# Binder design review: the ApaG domain of human F-box only protein 3

The target was the ApaG domain of human F-box only protein 3.

Target sequence: VATTGDITVSVSTSFLPELSSVHPPHYFFTYRIRIEMSKDALPEKACQLDSRYWRITNAKGDVEEVQGPGVVGEFPIISPGRVYEYTSCTTFSTTSGYMEGYYTFHFLYFKDKIFNVAIPRFHMACPTFRV

Starting binder sequence: QPSSKEADEKVRDVIRRYAELVAKGYAEVDAEYKAKKDSGAMTEEDYLAALSAVFAEGKKIFLPYI

Co-folded model of the target and the binder:
């Protein structure tokens, strides 16, 4: 969980054994993100998500960066008391890894005002694969 | 906004499609390498580059869901 100003980002994860493989090594995970603005936030804090940035690190220390528009093809508007949730996914060539990054937003009433909202580092590991 | 169940199924379909494309591409590249490696028509470097291209192509459909 991370809070930036009035916005809180929470993440939960799940491993997908039925879609994952050892050869080639592709370990798939879903993650569900909750983006919430405090109900006590001022109405002028209403904002829209424009883009996402990810730094993705596997267990070997390999780093991949992802930047793209929106989330899951959407550009949610976040306003006081609103909760927006979405499910997304990632893959690692190792049995574990982690993700971290930020969203970029603009204020609806001051569209040239942009800001970043932290996405807390979250770890994913395959519980069923053993050495 | 779709339900949690609908969102989960959409993501699983994307992963399934990605996995199918990668598996097909790997099999095609493996078959080509097996056929060409002894004559030198396809080196190990060429093989690894072809596998990388399979992954890169699949990533185009997967990237919006990361």
């Amino acid at each position: 969980v991370a809070t930036t100003g009035d916005i809180t980002v929470s993440v939960s994860t799940s491993f997908l054994p039925e879609l994952s493989s050892v050869h080639p090594p592709h370990y798939f995970f879903t993650y569900r993100i909750r983006i919430e603005m405090s109900k006590d936030a001022l109405p002028e804090k209403a904002c829209q998500l424009d883009s996402r940035y990810w730094r993705i690190t596997n267990a070997k220390g390999d780093v991949e960066e992802v930047q793209g528009p929106g989330v899951v093809g959407e550009f949610p508007i976040i306003s006081p008391g609103r909760v927006y949730e979405y499910t997304s996914c990632t893959t690692f060539s190792t049995t574990s890894g982690y993700m971290e990054g930020y969203y970029t937003f603009h204020f609806l009433y001051f569209k040239d005002k942009i800001f970043n909202v932290a996405i807390p580092r979250f770890h994913m590991a395959c519980p069923t694969f053993r050495v | 906004q779709p339900s949690s169940k609908e969102a989960d199924e959409k993501v699983r379909d994307v992963i399934r499609r990605y996995a199918e494309l990668v598996a097909k591409g790997y099999a095609e590249v493996d078959a080509e390498y097996k056929a060409k490696k002894d004559s030198g028509a396809m080196t190990e470097e060429d093989y690894l580059a072809a596998l990388s291209a399979v992954f890169a192509e699949g990533k185009k459909i997967f990237l919006p869901y990361i």

All structures and effects described here were computed, and none was measured by experiment.

## 1. S4W/Y65L

The swaps S4W/Y65L greatly improved predicted binding over the starting design, and both were carried forward. In the binder's first helix, Ser4 had only grazed target Arg32, whereas the broad ring of Trp4 lay against target Tyr84. Near the end of the second helix, Leu65 kept Tyr65's backbone hydrogen bond to target Ser88, lost the one to Cys89 and gained contact with Val72.

The pose also shifted, moving binder Val11 from the target's Thr87–Cys89 strand to Val72. New hydrophobic packing probably helped, but neither swap could be credited alone.

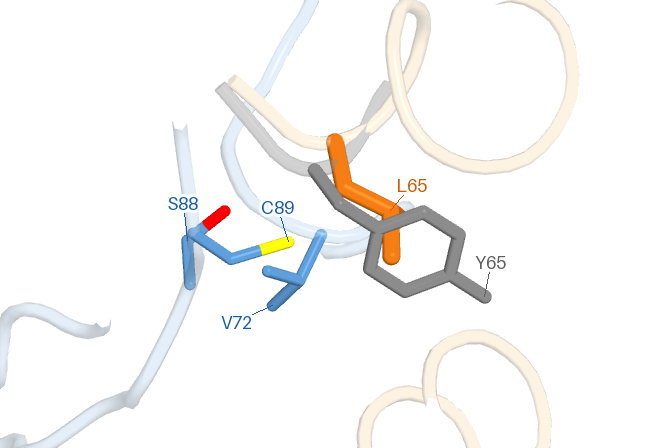
Y65L is shown with the old side chain in gray, the new one in orange and target Val72, Ser88 and Cys89 in blue. Throughout, dashed lines are the polar contacts of just the one model drawn; only those that persist from model to model count as bonds in the text.

## 2. L51F/F55N

The L51F/F55N variant was predicted to bind worse than the best design so far and was set aside. Both positions lay on the second helix, facing a target loop. Phe51 rested on target Pro24 as leucine had. Phe55 had covered target Ser21, Pro24 and His26, but the smaller, polar Asn55 reached only His26. Losing that aromatic cover was the likelier cause.

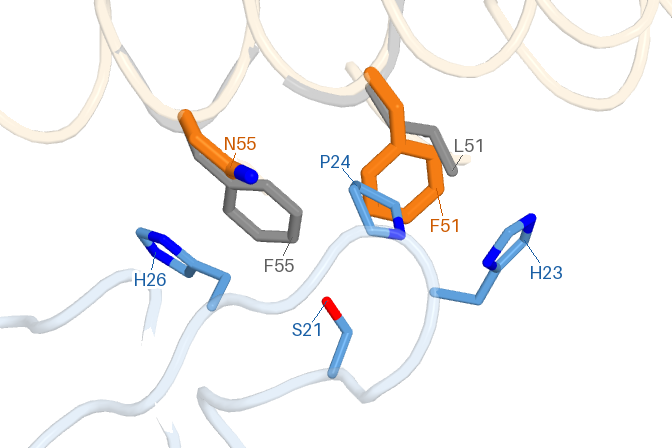
F55N and L51F are shown with target Ser21, His23, Pro24 and His26.

## 3. K10R/F62I

Predicted affinity increased with K10R/F62I, which became the best design so far. On the first helix, Lys10 had scarcely reached the target. Arg10, whose guanidinium group can serve several partners at once, formed a salt bridge with target Glu74 and a hydrogen bond to the backbone of Val72.

On the second helix, Ile62 retained target Cys89 and Thr90 but gave up Phe28 and Thr91. Since packing shrank there, the arginine seemed the more plausible source of the gain.

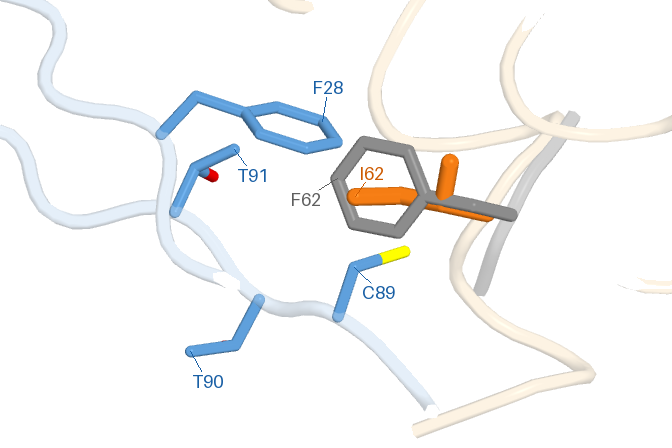
F62I is shown with target Phe28, Cys89, Thr90 and Thr91.

## 4. Q1G/Y47R

The calculation slightly favored Q1G/Y47R, and both swaps were kept. Neither glutamine nor glycine at the binder's N-terminus made a lasting target contact. On the second helix, Arg47 brushed target His23, where Tyr47 had had no consistent partner, and neighboring binder Leu48 gained packing against target Pro24. These small changes offered no firm explanation.

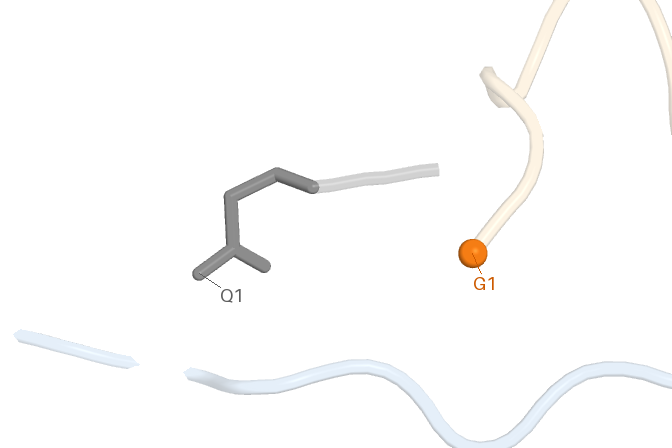
Q1G is shown with the old binder laid onto the new pose and no target residue near enough to draw.

## 5. A7W/L48P/S52I/I62Y

A7W/L48P/S52I/I62Y gave a poorer predicted binder, so variant 4 remained the best design so far. Ala7 had sat against target Glu74, while the bulky Trp7 met Thr30 and Thr87. Pro48 kept target Pro24 but lost His23, and Ile52 pressed more closely on Pro24 than serine had. Tyr62 traded target Thr90 for Phe28 and Thr91, hydrogen bonding to the latter.

Elsewhere, binder Trp4 left target Tyr84, and binder Asp8 lost its salt bridge to target Arg32. The added tryptophan may have displaced the first helix, and proline may have strained the second.

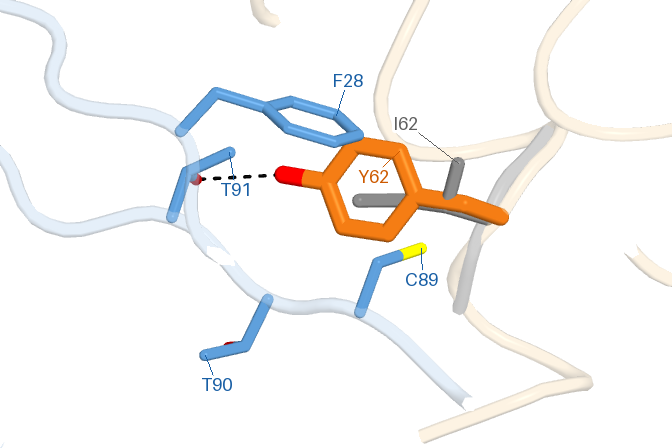
I62Y is shown with target Phe28, Cys89, Thr90 and Thr91.

## 6. R10L/G58A/I62F/I66Q

Predicted binding was reduced by R10L/G58A/I62F/I66Q, and the variant was dropped. Nonpolar Leu10 could make neither of arginine's bonds to target Val72 and Glu74. Binder position 58 stayed out of steady contact as either glycine or alanine. Phe62 recovered target Phe28 and Thr91, while the C-terminal Gln66 added hydrogen bonds to target Tyr31, Trp54 and Thr90.

Those gains were apparently outweighed along the first helix, where Trp4 and Asp8 also lost target Tyr84 and Arg32, respectively.

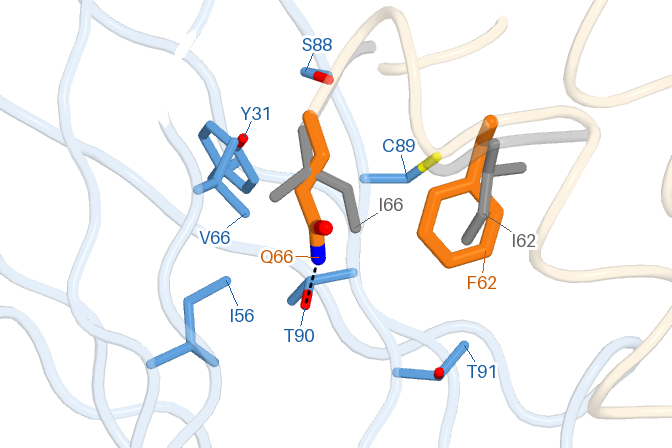
I66Q and I62F are shown with target Tyr31, Ile56, Val66 and Ser88 through Thr91.

## 7. V11M/Y26R

With V11M/Y26R, predicted binding was essentially unchanged, and variant 4 stayed in place. Val11 had touched target Val72, whereas the longer Met11 lay on Thr87 and Ser88. Farther along the first helix, Arg26 exchanged tyrosine's glancing contact with target His23 for one with Ser20. Binder Ile15 lost target Phe28 and Cys89, so packing seemed to have been redistributed without net benefit.

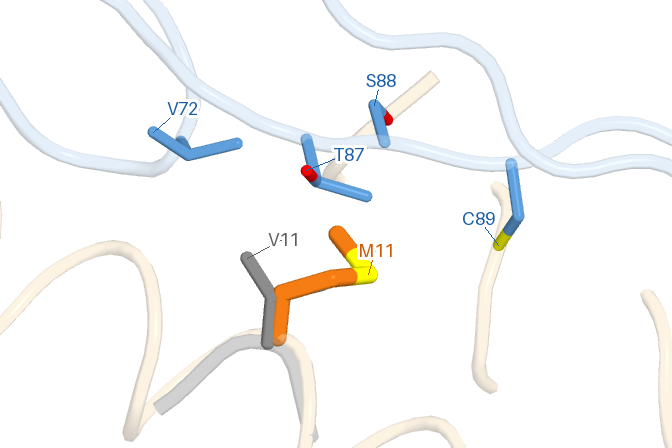
V11M is shown with target Val72, Thr87, Ser88 and Cys89.

## 8. P2K/D8I

P2K/D8I was disfavored by the calculation and was not kept. Pro2, in the binder's N-terminal loop, had leaned on target Glu74, and Asp8 had paired with target Arg32. Neither replacement found a stable partner, and binder Trp4 again left target Tyr84. Removing the carboxylate opposite a positive charge was a plausible cost, though it could not be separated from the loss of proline.

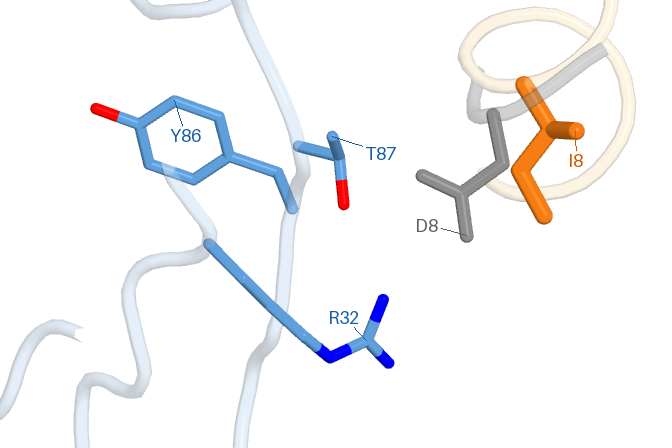
D8I is shown with target Arg32, Tyr86 and Thr87.

## 9. K59T/L63F

The second-helix swaps K59T/L63F left predicted affinity about the same and were not adopted. Short, neutral Thr59 lost lysine's salt bridge to target Glu64 and only skimmed His26 and Thr91. Phe63 settled against target Val66, which Leu63 had hardly reached.

Binder Trp4 gained contacts with target Arg32, Glu85 and Tyr86, while binder Asp8 lost its bridge to Arg32. The new contacts may have offset the missing charge pairs.

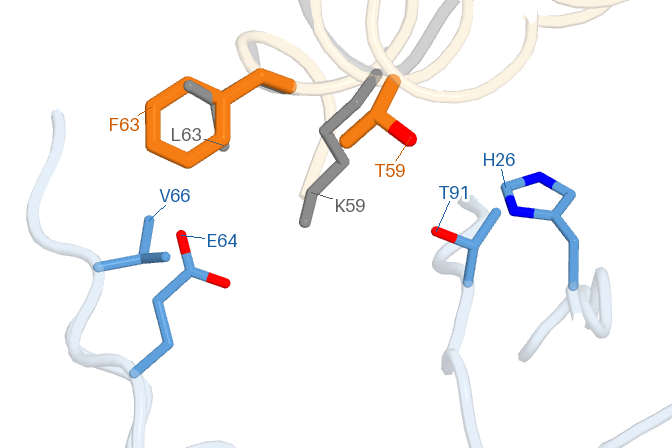
L63F and K59T are shown with target His26, Glu64, Val66 and Thr91.

## 10. V11M/Y26R/F55Y/I62F

V11M/Y26R/F55Y/I62F was predicted to bind slightly better than variant 4 and became the best design so far. Met11 kept valine's contact with target Val72 and added Ser88, while Arg26 remained at the edge of the interface. Tyr55 covered the same target residues as phenylalanine had: Ser21, Pro24 and His26. The ring of Phe62 extended beyond isoleucine's reach to target Phe28 and Thr91.

V11M/Y26R alone had made no clear difference, which pointed to F55Y, I62F or the combination as the source of the small gain.

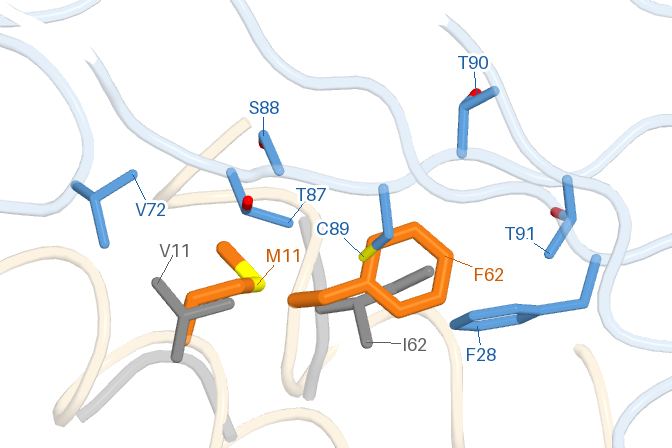
I62F and V11M are shown with target Phe28, Val72 and Thr87 through Thr91.

## 11. D8V/Y55T

Predicted affinity decreased sharply with D8V/Y55T, and the variant was discarded. Asp8 had bonded to target Arg32 and the backbone of Thr87, which valine's side chain cannot do. Threonine lacked the ring that Tyr55 had spread over target Ser21, Pro24 and His26. No reliable binding arrangement emerged, so the new contacts were unknown. Weakening an anchor on each helix at once may have been too much.

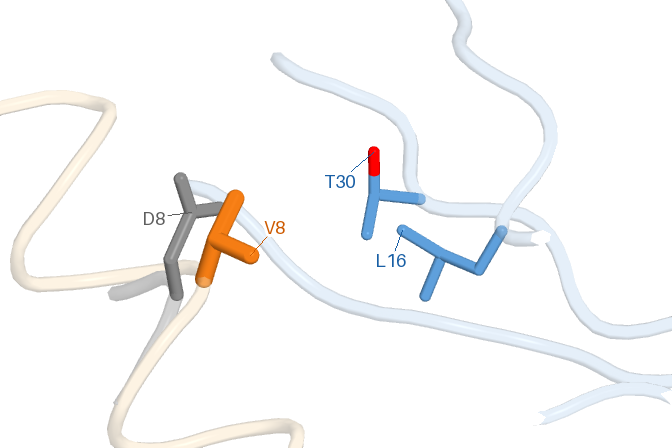
D8V is shown near target Leu16 and Thr30, with the old binder laid onto the new pose.

## 12. D8V/A19M/L48N/Y55L

D8V/A19M/L48N/Y55L was a far poorer predicted binder than variant 10 and was not carried forward. The binder could not be placed with confidence, leaving only the old contacts to interpret. Ala19 had lightly touched target Leu19, and Leu48 had offered target His23 and Pro24 a nonpolar surface that asparagine would match poorly.

As in variant 11, both the charge of binder Asp8 and the ring of Tyr55 were gone. That shared loss was a likely cause, although the other swaps may have contributed.

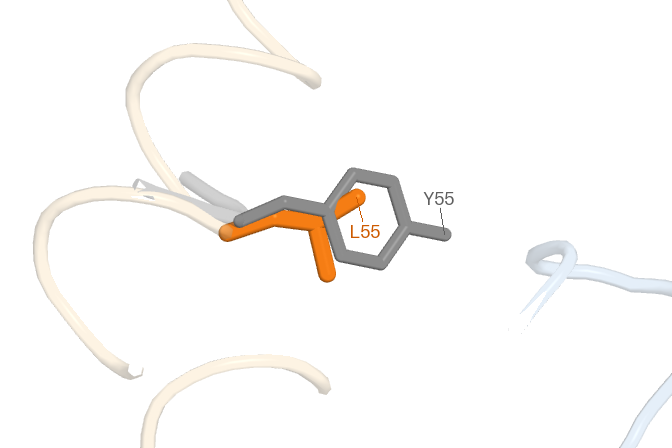
Y55L is shown with the old binder laid onto the new pose and no target residue within drawing range.

## 13. R10K/M11V/L48Y/I66Q

The calculation disfavored R10K/M11V/L48Y/I66Q, leaving variant 10 as the best design so far. Lys10 kept the hydrogen bond to the backbone of target Val72 but lost arginine's packing there and its salt bridge to Glu74. Val11 held target Val72 and exchanged Ser88 for Thr87, and Tyr48 added target Pro25 to leucine's contacts. Gln66 lay on target Ile56 and Thr90, whereas isoleucine had met Val66 and Cys89.

Binder Trp4 also left target Tyr84. As in variant 6, a looser hold by the first helix may have outweighed gains elsewhere.

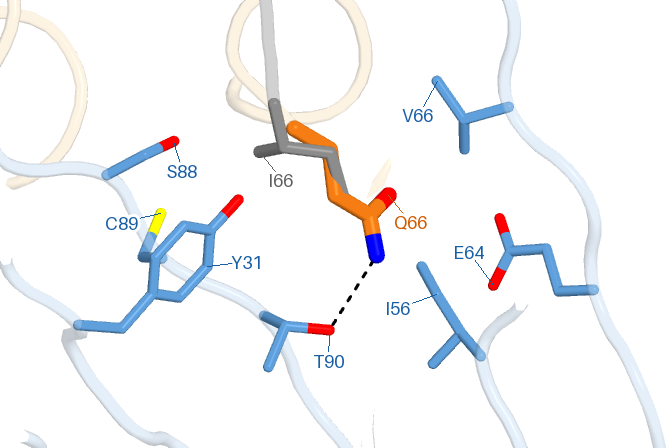
I66Q is shown with target Tyr31, Ile56, Glu64, Val66 and Ser88 through Thr90.

## 14. M11H/I66Q

M11H/I66Q made no appreciable difference to predicted binding, and neither swap was kept. His11 retained methionine's contact with target Ser88, left Val72 and hydrogen bonded to the backbone of Thr87. Gln66 replaced isoleucine's packing and backbone bonds with hydrogen bonds to target Arg52 and Thr90. Polar contacts appeared to substitute about evenly for the old ones.

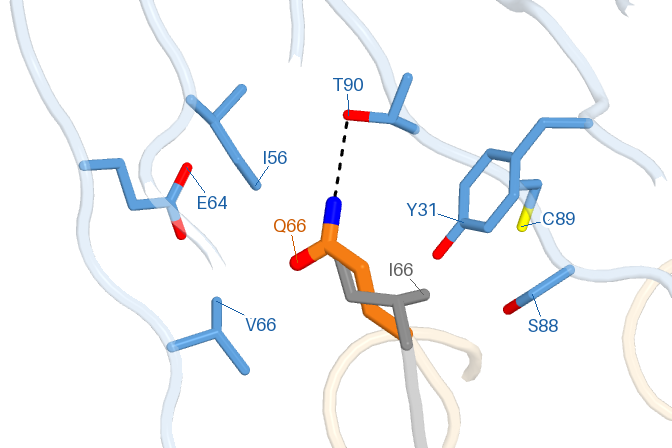
I66Q is shown among target Tyr31, Ile56, Glu64, Val66, Ser88, Cys89 and Thr90.

## The overall best design and what the target wants

Variant 10 was the best overall and was predicted to bind far better than the start, with a confidently modelled interface. It carried Q1G/S4W/K10R/V11M/Y26R/Y47R/F55Y/Y65L, with position 62 back at phenylalanine.

Final binder sequence: GPSWKEADERMRDVIRRYAELVAKGRAEVDAEYKAKKDSGAMTEEDRLAALSAVYAEGKKIFLPLI

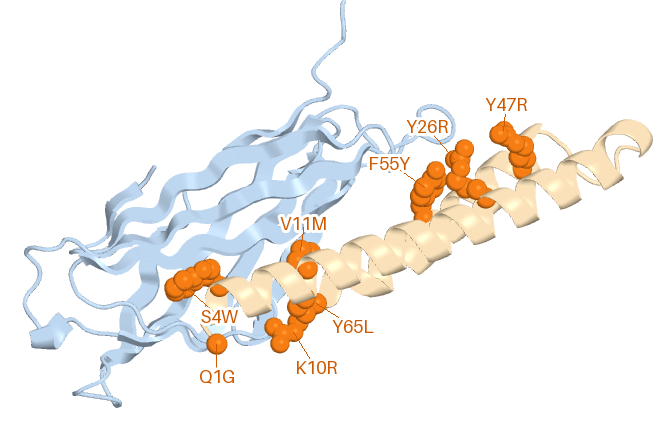
The whole final complex is shown with the target in pale blue, the binder in pale orange and side chains that differ from the start as orange spheres.

On the binder's first helix, the predictions favored tryptophan at position 4 against target Tyr84, aspartate at 8 opposite target Arg32, and arginine at 10 for target Val72 and Glu74. Binder Ile15 and Tyr18, never varied, supplied packing around target Phe28.

On the second helix, they favored an aromatic ring at 55 and leucine at 48 over the target's Ser21–His26 loop. Leucine at 65, beside target Val72, shared the largest predicted gain with Trp4. Position 62 suited a hydrophobic side chain over target Cys89 and Thr90, with isoleucine and phenylalanine each appearing in a favored variant. Binder positions 11 and 66 tolerated polar side chains that found hydrogen bonds.

The calculations argued most strongly against removing binder Asp8 and the ring at 55 together. Variants that replaced Arg10 or Leu48 were also disfavored, as were those in which Trp4 lost target Tyr84, even when they gained contacts elsewhere. Because every variant combined swaps, these preferences for individual positions remained inferences.